# Side-chain changes in a nanobody directed at a HypC/HybG/HupF chaperone

A methionine, long, flexible and nonpolar, sits on a helix in the site examined here. It belongs to the target, a HypC/HybG/HupF family hydrogenase formation chaperone from an unclassified member of the Microgenomates group.

Target sequence: MCLAVPLQVKKAGEKTAMMTDGREVALGLVGKVRAKQWLLVKSNLAVEKLKASEVLTMQQVLKGVVNAIRS

Starting nanobody (VHH): QVQLQESGGGLVQAGGSLRLSCAASGHIVRDAFKGWFRQAPGKEREFVGAISRSGHFISYADSVKDRFTISRDNAKNTVYLEMNNLKPEDTAVYYCAALVATPLPSGRYELYTYWGQGTQVTVSS

The two are predicted to dock like this:
């Protein structure tokens, strides 16, 4: 299964966006986006627009720094 | 009242399969990212995998990524862990967790983990 990752929009186009990592992603599932917006990307397809809290959680999980004891 | 309740653990032979469930209640944890963790006797609790509210983001620990599958059914407020090709080293108490990003007065977010009670999985050789 392909891994979906959070990426930030560098330049928004009509049907595609250039992401800050250099890949071009299709916007058909999510619609219009803006520069600096975060998207969840699987392969070269944006599958979800992300809130700041979701990006934080995803980044912490991907870095392996989830604090299992804090609660 | 925040509650996560795991079920589905048991004794299984090596090579076998089990499916764990985690039922969530309460608005704080219901729609949160969910994670699975496990703790073997004498070892620290370790990350197994996590899934976002939508189910579109899923991450696994390397030790399980080809054998375990996380899914969720939001209509039932339940997250699942399907475990296949089980090995004796998978023996542990498995915990469901909710990963909640909580806003601070400063405007930053802090990540909190809410835990279930755990369910025992024992894999015999």
């Amino acid at each position: 299964m392909c891994l979906a990752v959070p990426l930030q929009v560098k330049k928004a186009g009509e049907k595609t966006a250039m992401m800050t990592d250099g890949r071009e992603v299709a916007l058909g599932l999510v619609g219009k986006v803006r520069a600096k917006q975060w998207l969840l990307v699987k392969s070269n397809l944006a599958v979800e627009k992300l809130k700041a809290s979701e990006v934080l959680t995803m980044q912490q999980v991907l870095k392996g720094v989830v604090n299992a004891i804090r609660s | 009242q925040v509650q996560l309740q795991e079920s589905g653990g048991g004794l299984v032979q090596a090579g076998g399969s089990l499916r764990l469930s985690c039922a969530a209640s309460g608005h704080i944890v219901r729609d949160a990212f969910k994670g699975w963790f496990r703790q073997a006797p004498g070892k620290e609790r370790e990350f197994v995998g996590a899934i976002s509210r939508s189910g579109h983001f899923i991450s696994y620990a390397d030790s399980v990524k080809d054998r375990f599958t996380i899914s969720r059914d939001n209509a039932k407020n339940t997250v699942y862990l399907e475990m296949n090709n089980l090995k004796p080293e998978d023996t542990a108490v498995y915990y469901c967790a909710a990963l909640v990003a909580t806003p601070l007065p400063s405007g930053r977010y802090e990540l909190y983990t809410y835990w279930g009670q755990g369910t025992q999985v024992t894999v015999s050789s």

All structures and effects on binding are computed rather than measured. Numbering runs sequentially along each chain, not by an antibody scheme, and every change is made to the nanobody.

## Round 1: p.Ala50Leu

In the starting design, Ala50 of CDR2 rests against target Val61. Our model suggests that p.Ala50Leu severely hinders recognition of the target. No reliable bound arrangement emerges, perhaps because a space suited to a methyl group cannot hold leucine. Alanine stays.

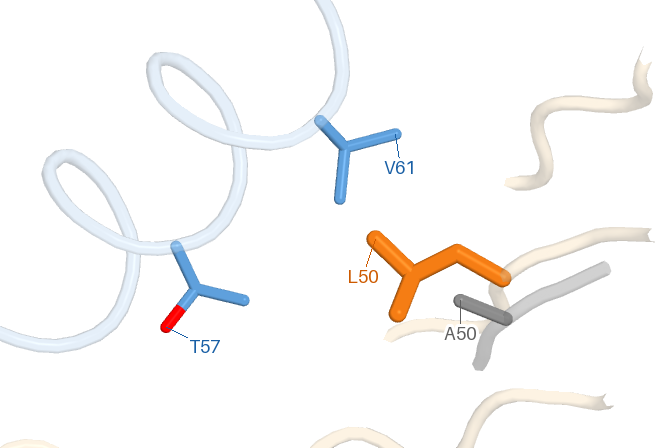
The p.Ala50Leu change, with the old side chain gray, the new one orange, and target Thr57 and Val61 blue. Dashes in these pictures mark polar contacts in a single prediction; the text counts only contacts that most of the models share.

## Round 2: p.Arg30Ser/p.Phe33Pro/p.Arg53Tyr/p.His56Phe

Phe33 in CDR1 lies against target Glu54, Thr57 and Met58, and His56 in CDR2 against target Val47; Arg30 and Arg53 have no stable partners. The variant is predicted to bind far less tightly than the running best and is discarded. Its position on the target is uncertain. Proline may disrupt CDR1 packing, but the four effects cannot be separated.

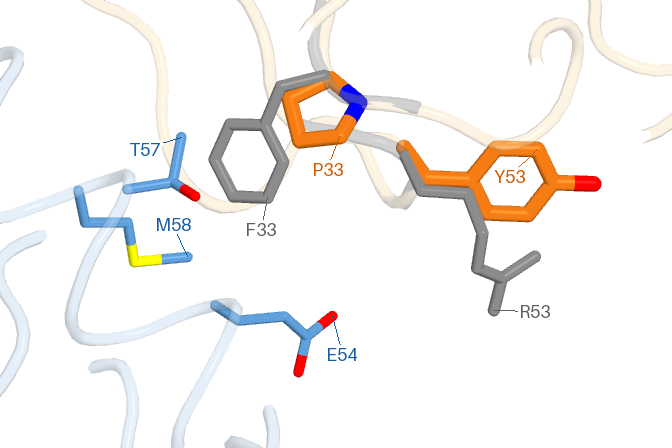
The p.Phe33Pro/p.Arg53Tyr changes, overlaid on the earlier pose, with target Glu54, Thr57 and Met58.

## Round 3: p.Phe57Lys

Phe57 in CDR2 covers target Leu40, Met58, Val61 and Leu62. With the running best as the baseline, p.Phe57Lys sharply lowers predicted affinity. No dependable complex results, probably because a charged amine is costly to bury in this hydrophobic patch. Phenylalanine is retained.

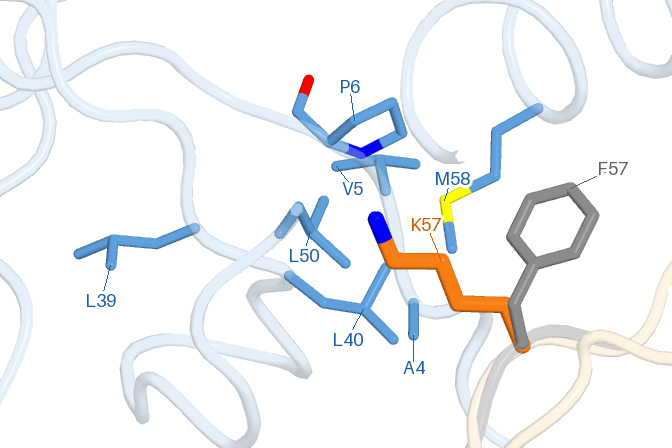
The p.Phe57Lys change, overlaid on the earlier pose, with target residues including Leu40 and Met58.

## Round 4: p.Phe33His/p.Ser54Tyr/p.Ile58Pro/p.Leu111Gln

Phe33 meets target Glu54, Thr57 and Met58, while Ser54 hydrogen-bonds to target Glu48. Ile58 grazes target Leu3, and Leu111 in CDR3 leans on target Thr57 and Gln60. Our model suggests that these changes greatly hinder recognition, and none is kept. The variant cannot be placed reliably; added polarity, crowding or a distorted backbone could each contribute.

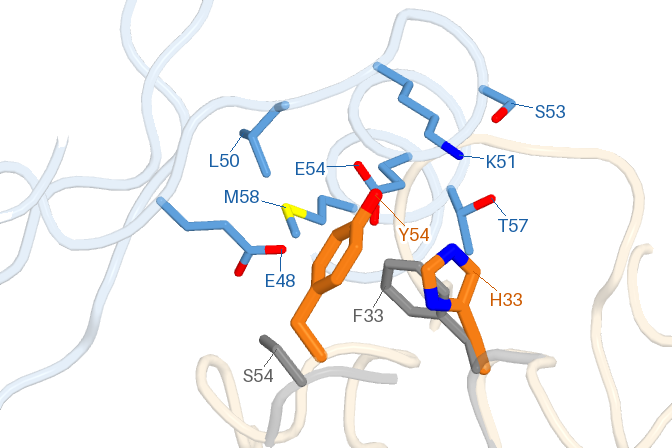
The p.Phe33His/p.Ser54Tyr changes, overlaid on the earlier pose, with target residues including Glu48, Glu54 and Met58.

## Round 5: p.Glu110Lys

Glu110 in CDR3 lies against target Arg70 and forms a salt bridge with it. The variant is expected to bind about as tightly as the running best and is not adopted. Lys110 finds no lasting partner, which suggests that the salt bridge contributes little.

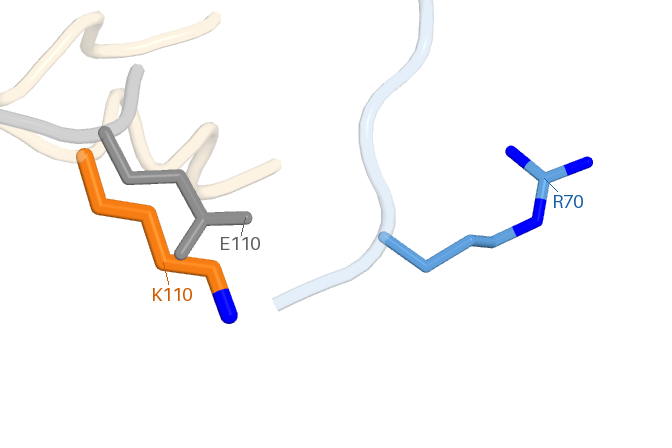
The p.Glu110Lys change with target Arg70.

## Round 6: p.Phe33Leu

The Phe33 ring spans target Glu54, Thr57 and Met58. Relative to the running best, p.Phe33Leu raises predicted affinity and is carried forward. Leu33 keeps target Thr57 and Met58 and exchanges Glu54 for Val61. Elsewhere, Ala101 gains target Leu56, while Leu111 loses its packing against target Thr57. The branched aliphatic side chain may fit the nonpolar part of the helix better than a flat ring.

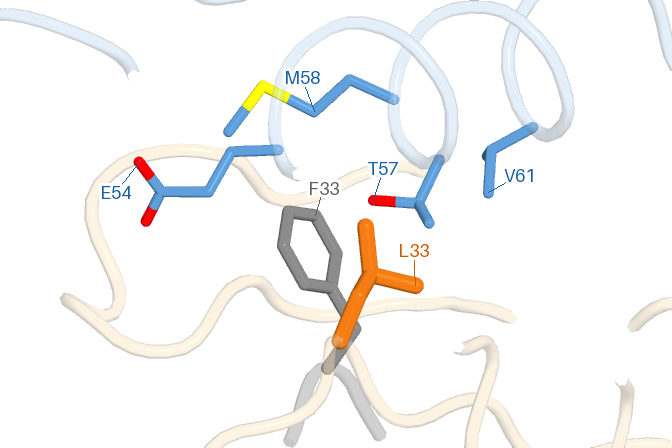
The p.Phe33Leu change with target Glu54, Thr57, Met58 and Val61.

## Round 7: p.His56Arg

In the new running best, His56 touches target Val47 and hydrogen-bonds to target Glu48. Our model suggests that p.His56Arg leaves recognition essentially unaffected, so histidine remains. Arg56 preserves the packing but lacks the hydrogen bond, which may therefore be dispensable.

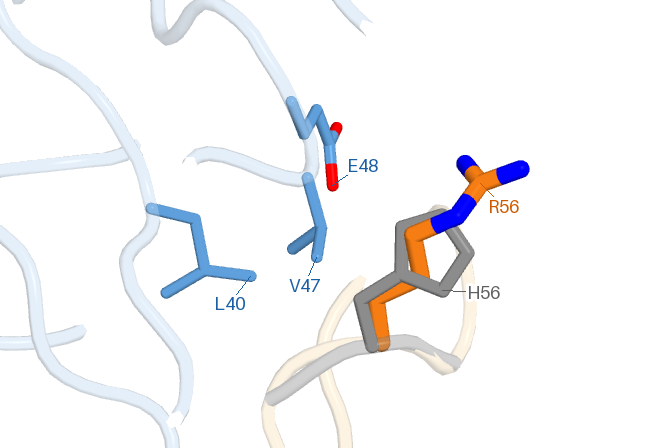
The p.His56Arg change with target Leu40, Val47 and Glu48.

## Round 8: p.Phe57Ser

Phe57 still occupies the patch formed by target Leu40, Met58, Val61 and Leu62. The modelled complex with the p.Phe57Ser variant is much weaker than with the running best, and the change is dropped. No trustworthy binding mode appears. Serine is uncharged, so lost hydrophobic packing is the likely cause it shares with lysine.

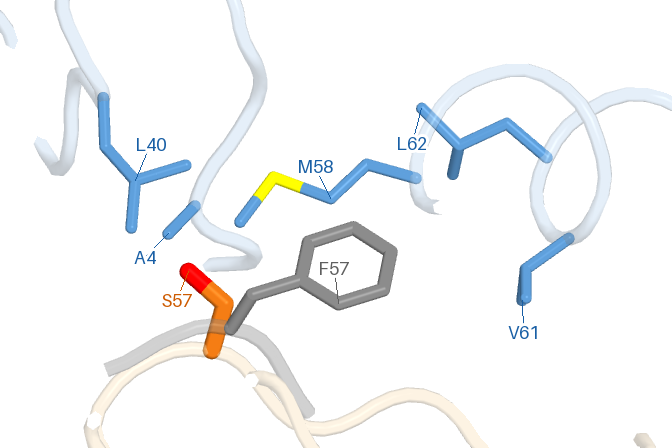
The p.Phe57Ser change, overlaid on the earlier pose, with target Ala4, Leu40, Met58, Val61 and Leu62.

## Round 9: p.Arg53Tyr

Arg53 in CDR2 now forms salt bridges with target Glu48 and Glu54. Compared with the running best, p.Arg53Tyr keeps predicted affinity near baseline and is not taken up. Tyr53 makes no persistent contact. The salt bridges may barely repay the cost of stripping water from their charges.

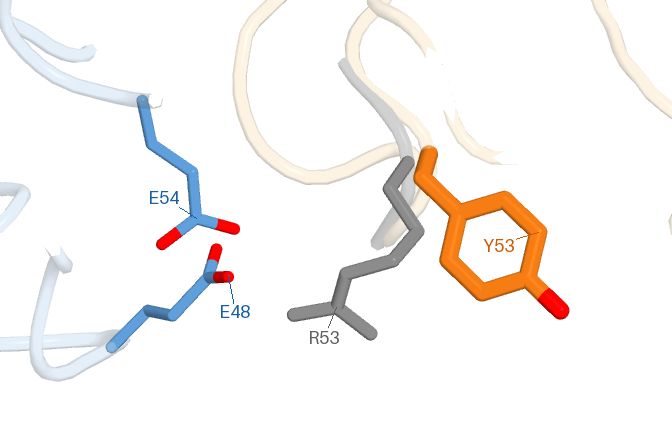
The p.Arg53Tyr change with target Glu48 and Glu54.

## Round 10: p.Arg53Gln/p.Phe57Glu/p.Tyr109Met/p.Leu111Ile

Arg53 pairs with target Glu48 and Glu54, and Phe57 covers the hydrophobic patch. In CDR3, Tyr109 lies along target Ala52, Ser53 and Leu56, while Leu111 only brushes the target. Our model suggests that the combination strongly hinders recognition, and it is set aside. No credible complex is found. An acid at position 57 is a plausible cause, given the single changes there, but is not tested alone.

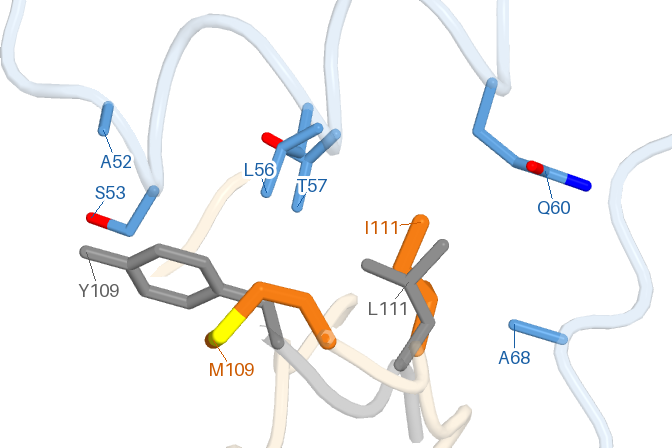
The p.Tyr109Met/p.Leu111Ile changes, overlaid on the earlier pose, with target residues including Ser53, Leu56 and Gln60.

## Round 11: p.Ser52Asn

Ser52 in CDR2 just reaches target Met58. The variant is predicted to bind about as tightly as the running best, so serine stays. Asn52 settles against target Met58 and hydrogen-bonds to target Glu48; these added contacts do not explain the unchanged outcome.

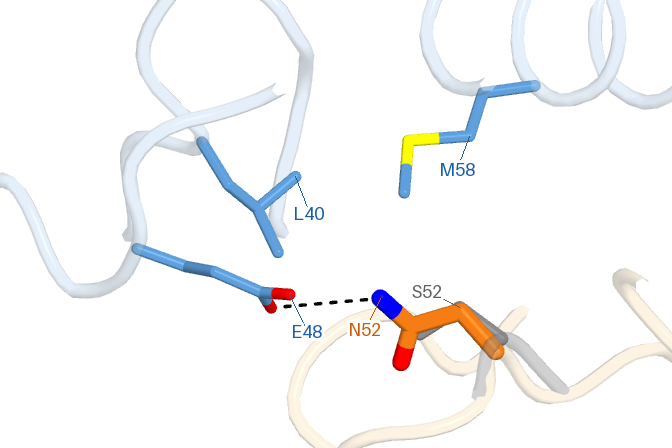
The p.Ser52Asn change with target Leu40, Glu48 and Met58.

## Round 12: p.Leu33Pro

Leu33 contacts target Thr57, Met58 and Val61. With the running best as the baseline, p.Leu33Pro greatly lowers computed affinity and is rejected. The bound geometry is unresolved. Proline probably lacks the reach of leucine or phenylalanine and may also strain CDR1.

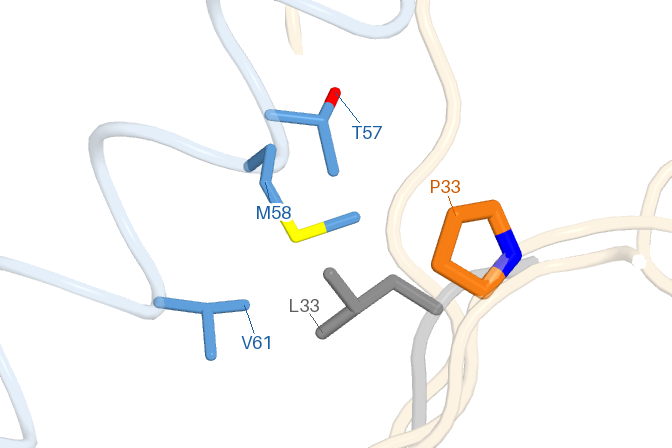
The p.Leu33Pro change with target Thr57, Met58 and Val61.

## Round 13: p.Phe57Trp/p.Tyr109Trp/p.Glu110Pro/p.Thr113Asp

Phe57 sits on the hydrophobic patch and Tyr109 on target Ala52, Ser53 and Leu56; Glu110 and Thr113 now lack stable contacts. Our model suggests that these changes hinder recognition, and they are not retained. Both tryptophans keep their predecessors' partners, Pro110 remains unengaged, Asp113 skims target Arg70, and Leu111 regains target Thr57. The contacts do not account for the decline, although larger rings or a stiffer CDR3 might.

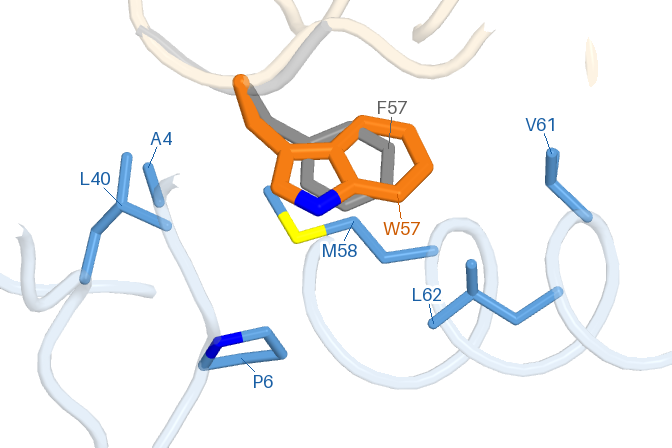
The p.Phe57Trp change with target residues including Leu40, Met58, Val61 and Leu62.

## Round 14: p.Gly55Arg/p.His56Arg/p.Pro103Lys/p.Tyr112Thr

Of the residues replaced, only His56 consistently engages the target, at its Val47 and Glu48. The variant is predicted to bind more tightly than the running best and replaces it. Arg56 keeps target Val47 and forms a salt bridge with target Glu48. Thr112 grazes target Arg70, while Arg55 and Lys103 make no lasting contact. Added positive charge may complement the target's glutamates, but p.His56Arg alone is neutral in round 7, so the credit belongs to the combination.

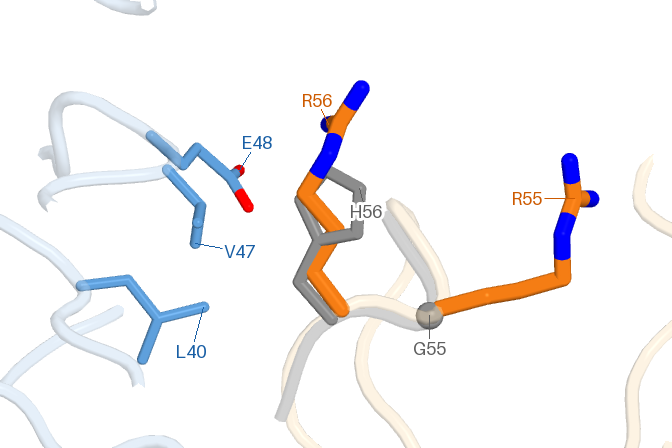
The p.Gly55Arg/p.His56Arg changes with target Leu40, Val47 and Glu48.

## Round 15: p.Leu33Lys/p.Tyr109Met/p.Leu111Phe/p.Thr112Ser

Leu33 and Tyr109 hold their places on the target helix, Leu111 now meets target Ile69, and Thr112 lightly touches target Arg70. Against the running best, these changes steeply lower predicted affinity and are abandoned. The model finds no convincing placement. Lysine beside target Met58 and Val61 may be unfavorable, though its effect is not isolated.

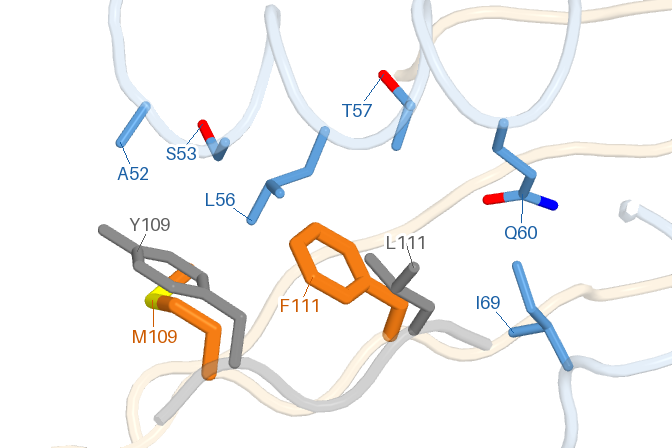
The p.Tyr109Met/p.Leu111Phe changes, overlaid on the earlier pose, with target residues including Leu56, Gln60 and Ile69.

## Round 16: p.Leu33Met/p.Leu99Phe/p.Tyr109Val/p.Leu111Gln

Leu99 in CDR3 rests on target Thr57 and Gln60, while Leu33, Tyr109 and Leu111 start from the same contacts as in round 15. Our model suggests that this set severely hinders recognition, and the running best stands. Met33 keeps target Thr57 and Val61 but not Met58, Val109 scarcely reaches target Leu56, and Ala101 loses that residue. Phe99 meets target Thr57 and Val66, and Gln111 hydrogen-bonds to target Thr57 and Gln60. The new polar contacts apparently fail to offset lost nonpolar packing.

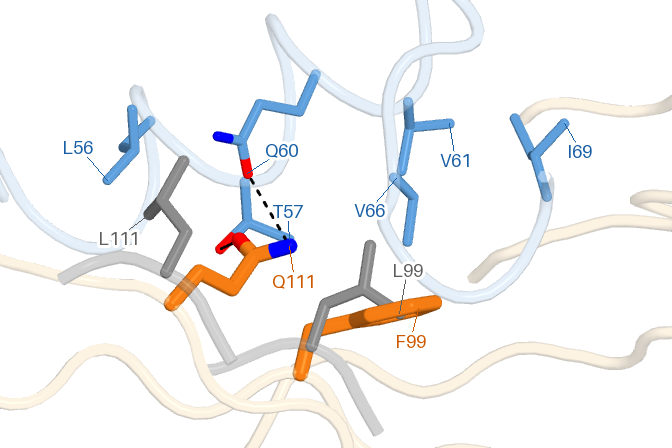
The p.Leu99Phe/p.Leu111Gln changes with target residues including Thr57, Gln60, Val66 and Ile69.

## The resulting design: p.Phe33Leu/p.Gly55Arg/p.His56Arg/p.Pro103Lys/p.Tyr112Thr

The overall best combines rounds 6 and 14. It is predicted to bind far more tightly than the starting nanobody, through a confidently modelled interface.

Final sequence: QVQLQESGGGLVQAGGSLRLSCAASGHIVRDALKGWFRQAPGKEREFVGAISRSRRFISYADSVKDRFTISRDNAKNTVYLEMNNLKPEDTAVYYCAALVATKLPSGRYELTTYWGQGTQVTVSS

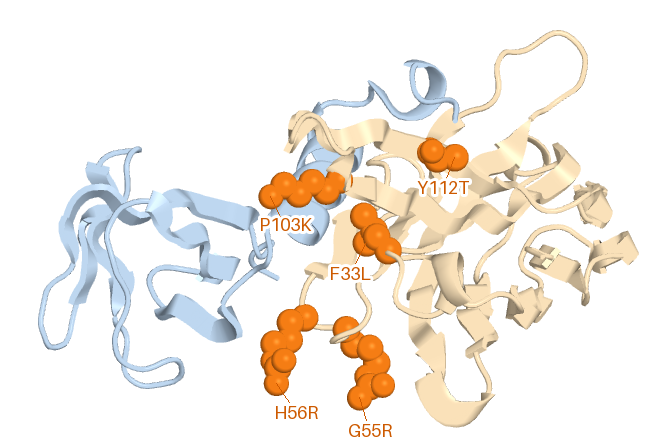
The final complex, with the target pale blue, the nanobody pale orange and the changed side chains as orange spheres.

The predictions favor a binder that covers the target's hydrophobic surface with closely fitted side chains. Phenylalanine is preferred at position 57, against target Leu40, Met58, Val61 and Leu62. Leucine suits position 33, against target Thr57, Met58 and Val61, and a small alanine suits position 50. Framework Phe47 also meets target Val61, and Phe37 and Trp115 meet target Val66, although none of these is varied.

In CDR3, the favored design keeps Leu99, Ala101 and Tyr109 along the target helix and Leu111 on target Ile69, but their separate contributions are untested. Beside target Glu48 it places a hydrogen-bonding Ser54 and a basic Arg56, the latter favored only as part of a combination. Salt bridges from binder positions 53 and 110 appear expendable. The predictions argue against lysine or serine at position 57, proline at 33 and leucine's bulk at 50, and more tentatively against trading nonpolar packing for hydrogen bonds.